The target is carbon monoxide dehydrogenase from Bacillota, possibly a single domain of it.

Target sequence: MQLSYTHTFSLPREIVWKLIQNEDVLKTAIPGCKSFSRMDDGSYDVEMGLSVGPVKGVFTGQVQMTDQEEPSYYCLKVKGKGLPGEVDAVAHMHLDETENGAAVTCRMEVVVTGVLASVGQRVMGGVAKLVLGQFFKSADTEMRKLTSQV

Starting minibinder: HPPPPPGAAFFAVFFVFKFFKKLAKVIELAKAIMNGDEEEVAEAAEEEDDEEEEELLDLAKELAEELKKAQ

Modelled complex:
Amino acid sequence: MQLSYTHTFSLPREIVWKLIQNEDVLKTAIPGCKSFSRMDDGSYDVEMGLSVGPVKGVFTGQVQMTDQEEPSYYCLKVKGKGLPGEVDAVAHMHLDETENGAAVTCRMEVVVTGVLASVGQRVMGGVAKLVLGQFFKSADTEMRKLTSQV
Amino acid sequence: HPPPPPGAAFFAVFFVFKFFKKLAKVIELAKAIMNGDEEEVAEAAEEEDDEEEEELLDLAKELAEELKKAQ
Repeated sequence: MQLSYTHTFSLPREIVWKLIQNEDVLKTAIPGCKSFSRMDDGSYDVEMGLSVGPVKGVFTGQVQMTDQEEPSYYCLKVKGKGLPGEVDAVAHMHLDETENGAAVTCRMEVVVTGVLASVGQRVMGGVAKLVLGQFFKSADTEMRKLTSQV
Repeated sequence: HPPPPPGAAFFAVFFVFKFFKKLAKVIELAKAIMNGDEEEVAEAAEEEDDEEEEELLDLAKELAEELKKAQ
């Protein structure tokens, strides 16, 4: 599955670059993280608890930044595994200057295996866009708070 | 010598975890819709934030139709 999502911030690109990777901006979004460990190769192992209806247990994931060109581009490779299946994603993040700020475009390639693979690409894309929309909305709100304090 | 910033890793983990959680929810709702169990659909939908409930139900209805066609 391939998808694209763009959010425009009313902030300079260099500021968005720093803040969209800021731990305080992101902490509001990850309350259930049990462990987050940096590995020797620079990747991260993550463990999270999950309880959604009949789906209970531990999710494990691995994250790797595979490319970076500050302040305009970075690439993340992500693997997640839980009881209902596995998700592999490659996210290409592009930051472009706009007339009044900066636009962040996330282009993702997502592969799903297991029980989750019964979902068609259109529904899977809809779910992914809903999640990306919530992330960028939360990030925008938090960035406005951080920049308005000065 | 720059290790990647921790924030980039948090975004990737957030996306995968939330995506996986939402996708599992949509599948659960779709199965309830296919079985005609209106009480189970209502119970599953109430576990989400009210703001997202309508969008999740629309996706679940579409998935239920896809699964029926895929017999």

All structures and effects described here come from computational prediction, and real binding may differ.

The first candidate carries the binder mutations p.Phe10Val and p.Glu47Leu. Phe10 rests against target Glu23, Leu26, Ile30 and Phe36, while Glu47 has no stable partner. As a result of the pair, predicted affinity is neither gained nor lost, and the starting design remains the template. Valine still reaches target Leu26 and Phe36, suggesting that a ring is unnecessary here. Leu47 stays unengaged.

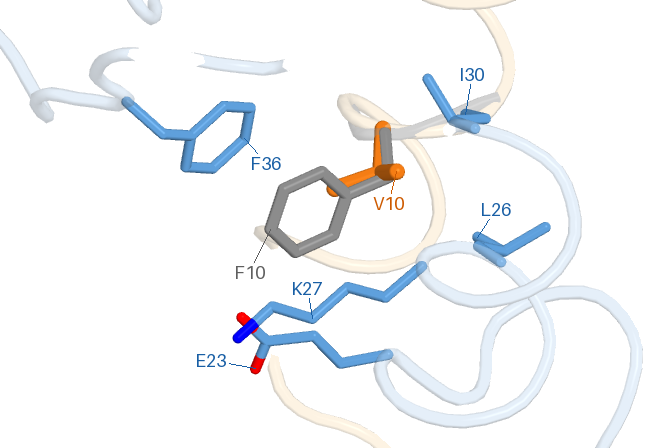
Binder p.Phe10Val beside target Leu26, Ile30 and Phe36, with the old side chain gray, the new one orange and target residues blue. Throughout, dashed lines are the polar contacts of just the one model drawn; only those that persist from model to model count as bonds in the text.

Next, p.Ala8Gly and p.Glu28Tyr replace residues touching target Gln21 and Pro54, respectively. They leave modelled affinity about as it is. Glycine only grazes its surroundings, while tyrosine spreads over target Val52, Gly53 and Pro54. The changes may offset each other, or neither may matter much.

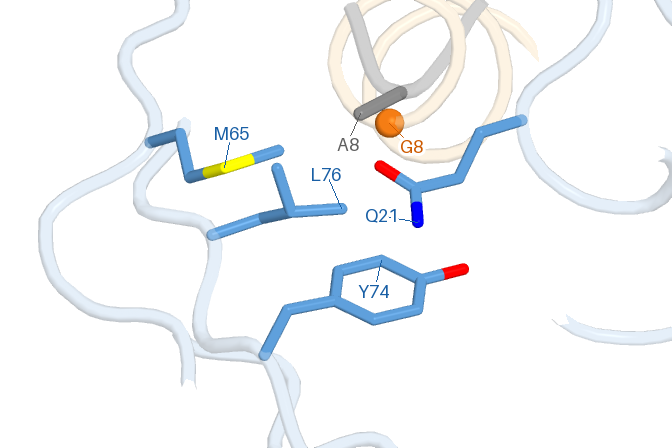
Binder p.Ala8Gly near target Gln21, Met65, Tyr74 and Leu76.

The mutations p.Ala9Met and p.Phe14Ala alter an alanine facing target Phe36, Tyr44 and Val63 and a ring lying against target Ala29, Ile30 and Phe135. Calculations indicate that they are neutral toward complex formation. Methionine adds target Gln64, and Ala14 retains the ring's partners, so both sites appear flexible about size.

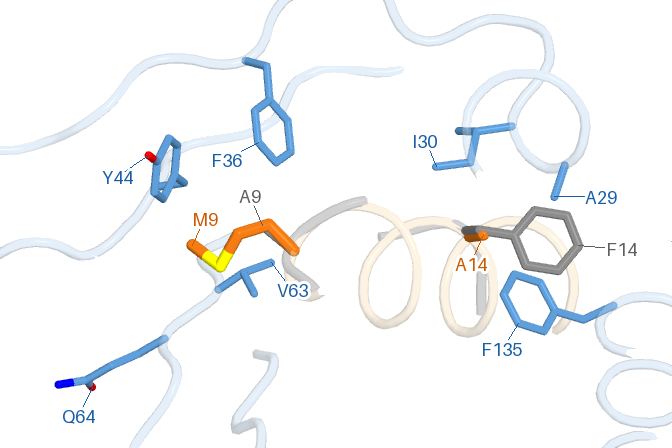
Binder p.Ala9Met and p.Phe14Ala with target Ala29, Ile30, Phe36, Tyr44 and Phe135.

Another candidate combines p.Ala9Leu and p.Phe10Gln, neighbors that both touch target Phe36. No clear gain or loss of affinity is predicted. Leucine keeps alanine's partners, and glutamine holds target Glu23 and Leu26 but releases Ile30 and Phe36. Position 10 seems to accept a polar side chain.

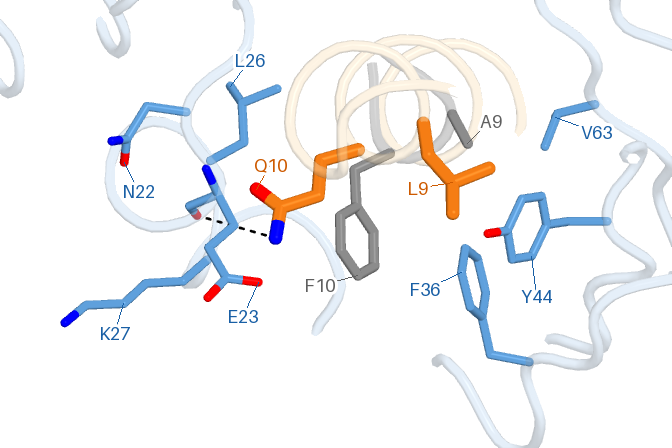
Binder p.Ala9Leu and p.Phe10Gln with target Glu23, Leu26, Phe36 and Tyr44.

In p.Phe20Thr with p.Glu52Thr, the outgoing ring contacts target Phe59, Pro84, Gly85, Val87 and Leu116, and the glutamate meets target Gln134. The pair improves predicted affinity and becomes part of the template. Thr20 keeps only target Phe59, while Thr52 stays against Gln134. Lost contacts do not explain a gain; the ring may have been crowded, but either mutation could be responsible.

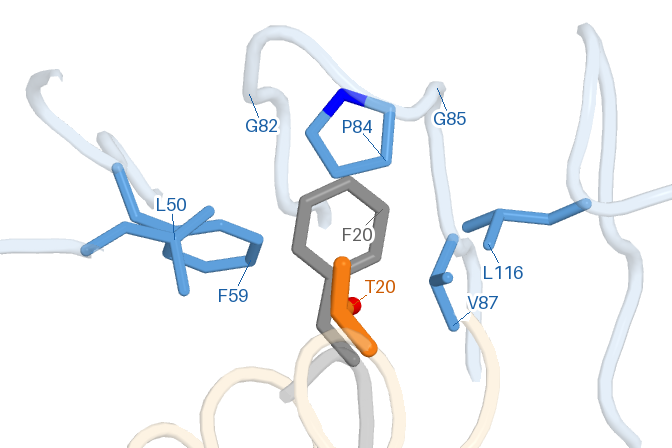
Binder p.Phe20Thr among target Phe59, Pro84, Gly85, Val87 and Leu116.

On this template, p.Pro4Tyr replaces a proline skimming target Arg38 and Tyr44, and p.Phe14Gln removes the ring beside target Ala29, Ile30 and Phe135. Calculations show little effect on complex formation. Tyr4 hardly engages, while Gln14 keeps the ring's partners and hydrogen bonds to the backbone of target Ala29. Again, position 14 appears not to need an aromatic residue.

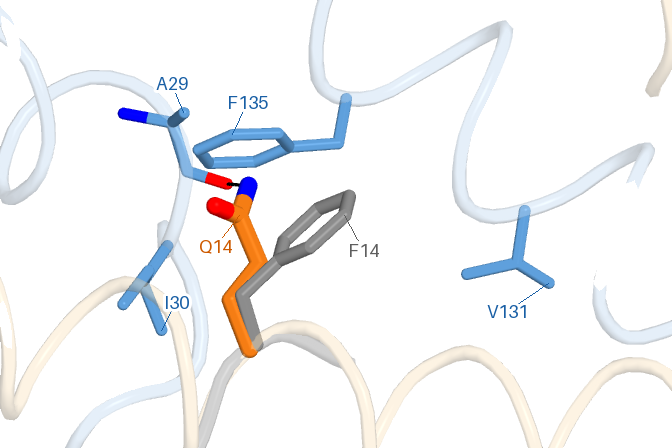
Binder p.Phe14Gln with target Ala29, Ile30 and Phe135.

The next candidate carries p.Ala8Leu, p.Leu23Phe, p.Glu47Gln and p.Leu59Lys. Ala8 faces target Gln21, Tyr74 and Leu76, and Glu47 brushes target Gly53. Leu23 meets target Leu116, Val119, Met124 and Val127, while Leu59 covers target Val123, Gly126 and Val127. Much predicted affinity is lost as a result, and the template stands. Lys59 retains only target Gly126, abandoning both valines. Leu8 trades target Leu76 for Met65, Phe23 finds no new partner, and Gln47 bonds to the target backbone at Gly53. Charge on a nonpolar patch and added bulk are both plausible causes.

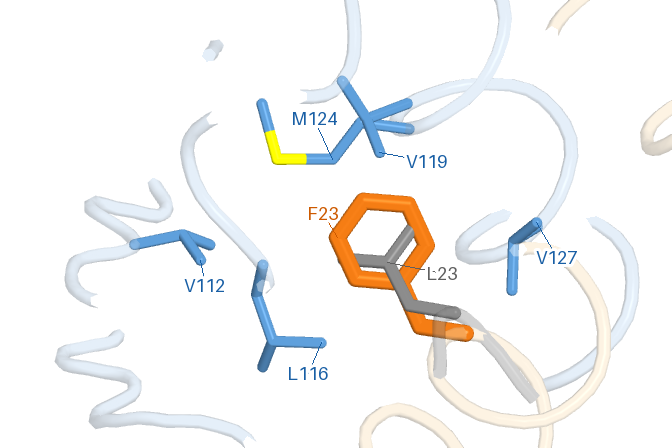
Binder p.Leu23Phe with target Leu116, Val119, Met124 and Val127.

The set p.Ala8Gly, p.Ala9Gln, p.Phe10Gln and p.Leu63Asn changes the start of the first helix, near target Gln21, Tyr44 and Leu26, and a leucine touching target Val119 and Val123. Modelled affinity stays roughly level. Gly8 makes only glancing contact, Gln9 exchanges target Phe36 for Gln64, Gln10 keeps target Leu26, and Asn63 hydrogen bonds to the backbone of target Gly120. These sites probably lie at the rim, where polar groups can remain hydrated.

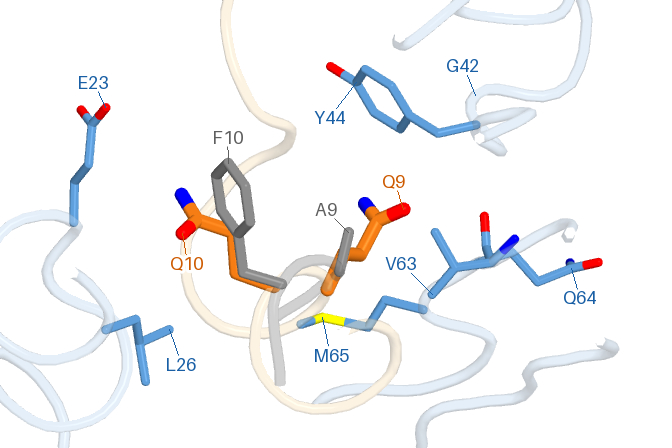
Binder p.Ala9Gln and p.Phe10Gln with target Leu26, Tyr44, Val63 and Gln64.

Then come p.Phe19Ala, p.Lys22Leu, p.Leu23Ile and p.Ala24Gly. Phe19 sits among target Met1, Val87, Val112, Met124, Val127 and Ala128, with Leu23 alongside. Lys22 touches target Val131, and Ala24 touches target Val52 and Pro84. Calculations indicate that the set disfavors complex formation. Ala19 leaves the pocket largely empty, a likely cost, and Gly24 loosens its contacts and may destabilize the helix. Leu22 shifts to target Leu130, while Ile23 keeps leucine's partners.

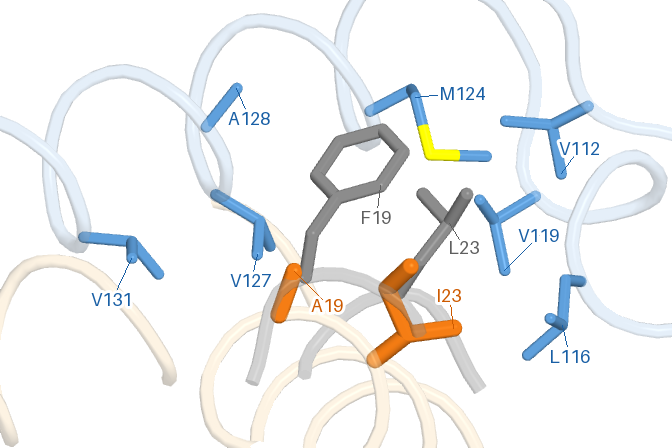
Binder p.Phe19Ala and p.Leu23Ile with target Val112, Leu116, Met124 and Val127.

The pair p.Phe17Arg and p.Phe19Tyr replaces the ring lying along target Met48, Gly49, Leu50 and Phe59 and the ring in the Met124 pocket. Some predicted affinity is lost. Arginine bonds to the backbone of target Gly49 but gives up Leu50 and Phe59. Tyrosine occupies the pocket and bonds to the backbone of target Met124. Those hydrogen bonds may not repay the cost of stripping water from polar groups.

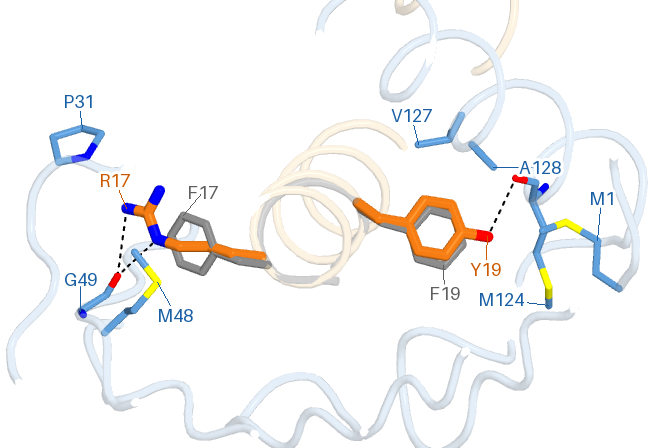
Binder p.Phe17Arg and p.Phe19Tyr with target Met48, Gly49, Met124 and Val127.

With p.Gly7Ser and p.Phe19Trp, the same pocket residue changes alongside a glycine whose backbone bonds to that of target Gln21. The combination weakens modelled affinity. Serine still bonds to target Gln21. Tryptophan adds target Val110 and a bond to the Met124 backbone, yet binder residues 8, 10 and 12 lose contacts. Either larger residue could displace the helix, although the position 19 variants together suggest a pocket best matched by phenylalanine.

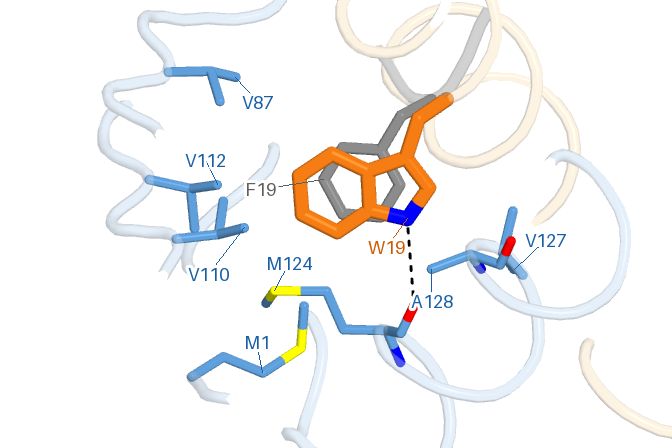
Binder p.Phe19Trp among target Met1, Val87, Val110, Val112 and Met124.

The mutations p.Lys22Tyr and p.Leu63His replace a lysine against target Val131 and the leucine against target Val119 and Val123. Calculations indicate that they favor complex formation, and both enter the template. Tyrosine covers target Leu130 and Val131 and hydrogen bonds to Gln134, as binder Thr52 now does too. Histidine preserves leucine's contacts. A ring with a polar tip plausibly suits this mixed surface, though the contribution of Tyr22 is not isolated.

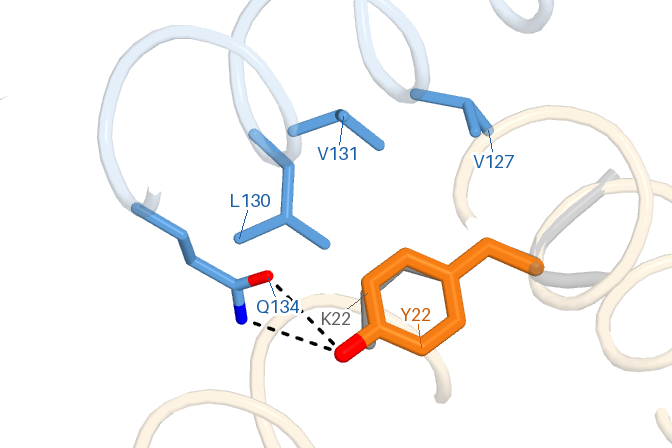
Binder p.Lys22Tyr with target Leu130, Val131 and Gln134.

The following candidate carries p.Phe10Val, p.Ala12Asp, p.Val26Leu and p.Ile27Leu. Phe10 adjoins target Leu26, and Ala12 nestles against target Val63, Leu76 and Val78. Val26 skims target Val123 and Val127, while Ile27 meets target Val115, Leu116 and Val119. Predicted affinity falls as a result. Val10 and Leu27 largely preserve contacts, and Leu26 of the binder engages target Val119 and Val123. Asp12 is the likeliest culprit, placing a carboxylate among alanine's nonpolar partners.

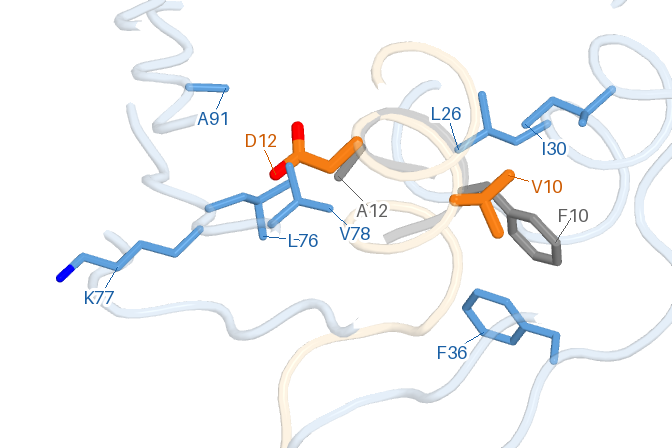
Binder p.Phe10Val and p.Ala12Asp with target Leu26, Phe36, Leu76 and Val78.

In p.His1Asn, p.Phe17Tyr, p.Ile27Lys and p.Glu66Asp, the histidine has no lasting contact. Phe17 lies on target Met48, Leu50 and Phe59, Ile27 on the target's Val115 to Val119 stretch, and Glu66 bonds to the backbone of target Gly120. Expected affinity is essentially unchanged. Asn1 remains free, Lys27 releases target Val119, and the shorter Asp66 loses its bond. Tyr17 bonds to the backbone of target Gly49 as arginine did, but keeps the ring's contacts, which may be why it is tolerated.

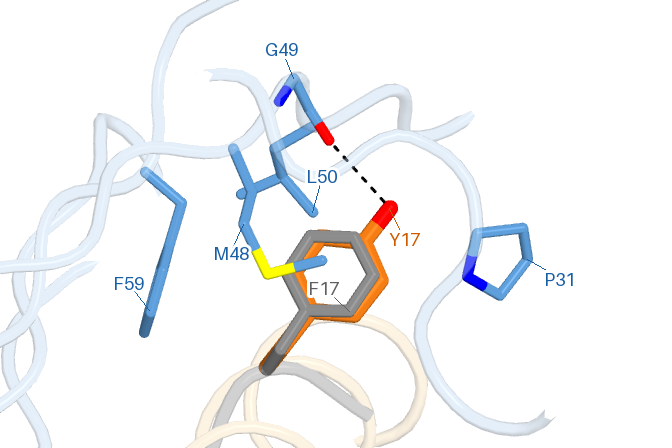
Binder p.Phe17Tyr with target Met48, Gly49, Leu50 and Phe59.

Next are p.Phe15Val, p.Lys18Tyr, p.Leu23Tyr and p.Lys25Met. Phe15 reaches target Met108, Val110, Ala128, Val131 and Leu132, and Leu23 occupies its site by target Met124 and Val127. The lysines touch target Val131 and Val52, respectively. Calculations indicate that complex formation is strongly disfavored. Val15 keeps only target Val131, and Tyr23 leaves target Met124 and Val127. Met25 retains its neighbor, while Tyr18 and Tyr23 bond to the target backbone at Ala29 and Leu116. Those bonds probably cannot compensate for a hollowed hydrophobic core.

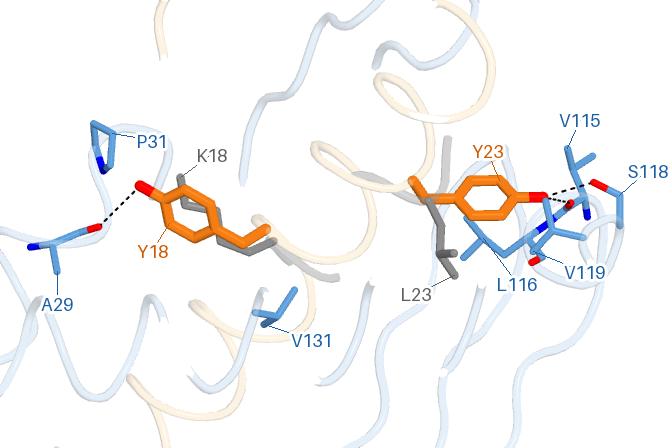
Binder p.Lys18Tyr and p.Leu23Tyr with target Ala29, Leu116, Val119 and Val131.

The pair p.Pro5Met and p.Ile27Lys alters a proline grazing target Tyr44 and the isoleucine on target Val115, Leu116 and Val119. Affinity is predicted neither to rise nor to fall appreciably. Methionine reaches target Gln21. Lysine lies along target Leu116 and Val119 and hydrogen bonds to Ser118 and the Val115 backbone, so its stem may stand in for isoleucine.

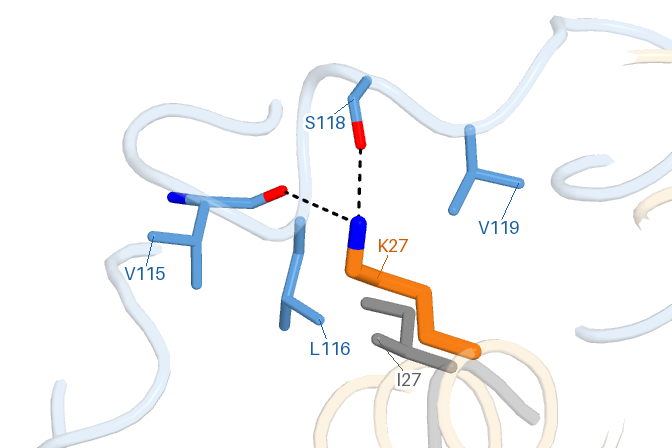
Binder p.Ile27Lys with target Val115, Leu116, Ser118 and Val119.

With p.Ala8Phe and p.Leu56Arg, the outgoing alanine touches target Tyr74 and Leu76, and the leucine touches target Leu130. The mutations weaken predicted affinity. Phe8 adds target Trp17, Gln21 and Met65, whereas Arg56 nearly lets go of target Leu130. Since glycine is tolerated at position 8 and both bulky replacements accompany losses, crowding is plausible, but arginine may share the blame.

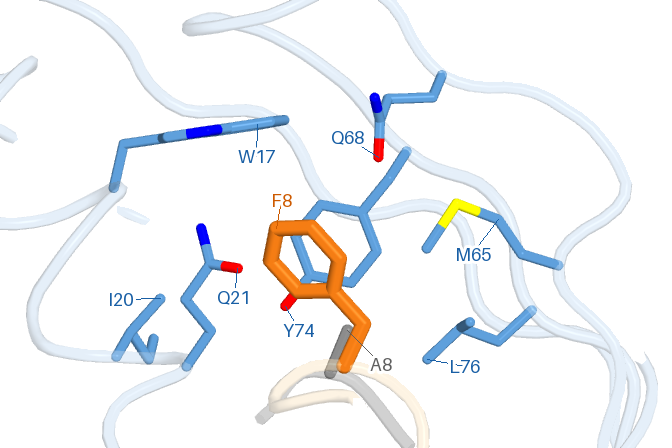
Binder p.Ala8Phe among target Trp17, Gln21, Met65, Tyr74 and Leu76.

Another candidate joins p.Pro4Gly, p.Pro5Met, p.Ala9Leu and p.Phe10Gln. Both prolines skim target Tyr44, Ala9 faces target Phe36, Tyr44 and Val63, and Phe10 touches target Glu23, Leu26, Ile30 and Phe36. Calculations favor complex formation with this set, which joins the template. The Gly4 backbone bonds to target Tyr44, Met5 covers target Phe36 and Tyr44, Leu9 reaches target Gln64, and Gln10 bonds to the backbone of target Leu26. Binder Gly7 and Ala8 now form backbone bonds with target Ile20. The mutations at 5, 9 and 10 appeared earlier in neutral candidates, so the gain may depend on Gly4 or on the whole segment resettling once freed of these rigid prolines.

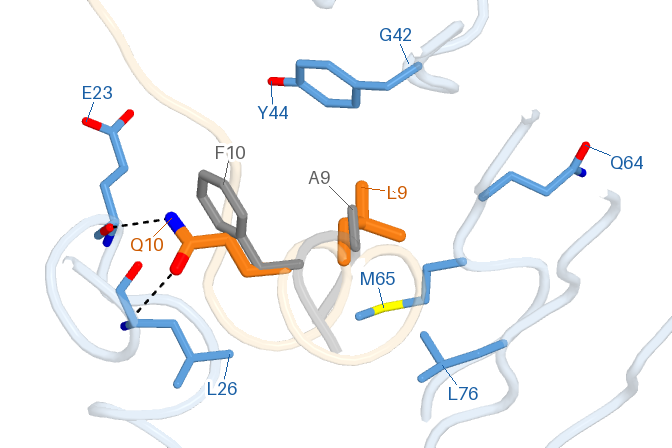
Binder p.Ala9Leu and p.Phe10Gln with target Leu26, Tyr44 and Gln64.

The mutations p.Phe17Tyr and p.Ala24Leu change residues that now touch target Met48 and Val52, respectively. Predicted affinity is neither gained nor lost, and the template is retained. Tyrosine adds target Pro31, and leucine adds target Leu50, Pro84 and Leu116, while binder Ile27 loses target Leu116. The extra contacts bring no evident benefit.

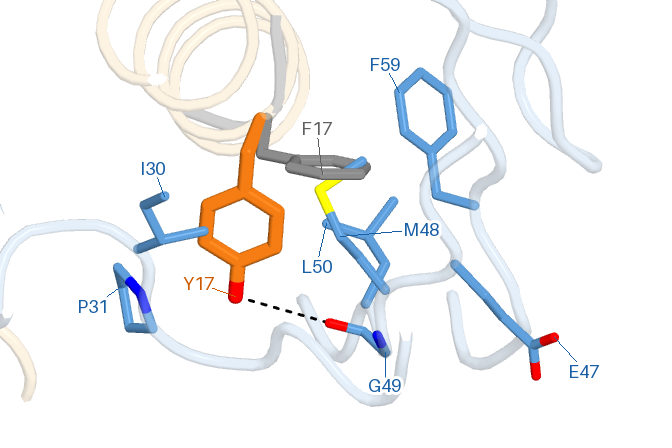
Binder p.Phe17Tyr with target Pro31, Met48, Leu50 and Phe59.

The best design overall carries p.Pro4Gly, p.Pro5Met, p.Ala9Leu, p.Phe10Gln, p.Phe20Thr, p.Lys22Tyr, p.Glu52Thr and p.Leu63His. It is predicted to bind far better than the start, with a confidently modelled interface.

Final sequence: HPPGMPGALQFAVFFVFKFTKYLAKVIELAKAIMNGDEEEVAEAAEEEDDETEEELLDLAKEHAEELKKAQ

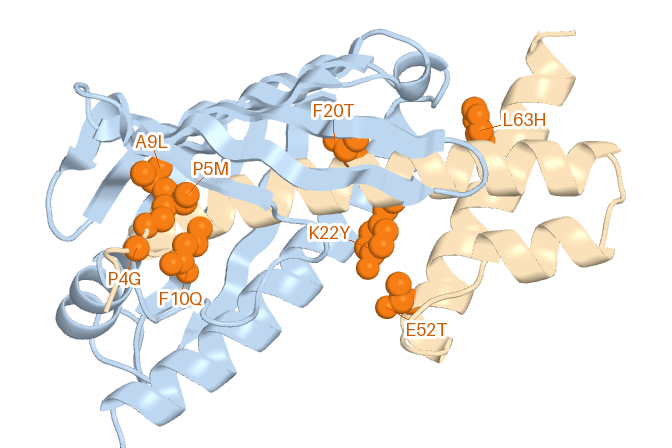
The final complex, with the target pale blue, the binder pale orange and side chains that differ from the start as orange spheres.

For this target, the predictions favor a helix that presents a nonpolar core: binder Phe11, Phe15, Phe19 and Leu23, against a surface running from target Leu76 and Met108 to Met124, Val127 and Leu132. Position 11 is untested, but every candidate altering 15, 19 or 23 fares worse. Because mutations come in groups, these preferences remain inferences.

Around that core, the predictions favor small residues at binder positions 8 and 12, an aromatic ring at 17, and threonine at 20. Tyr22 and Thr52 supply hydrogen bonds to target Gln134, while leucines at 56 and 59 cover target Leu130, Val123 and Val127. Gly4 and Met5 suit the surface around target Tyr44, and binder positions 9, 10, 14, 27 and 63 accept polar side chains. The changes to avoid are bulk at 8, charge at 12, 17, 56 or 59, and shrinking or enlarging the core residues, even when a new hydrogen bond comes with the exchange.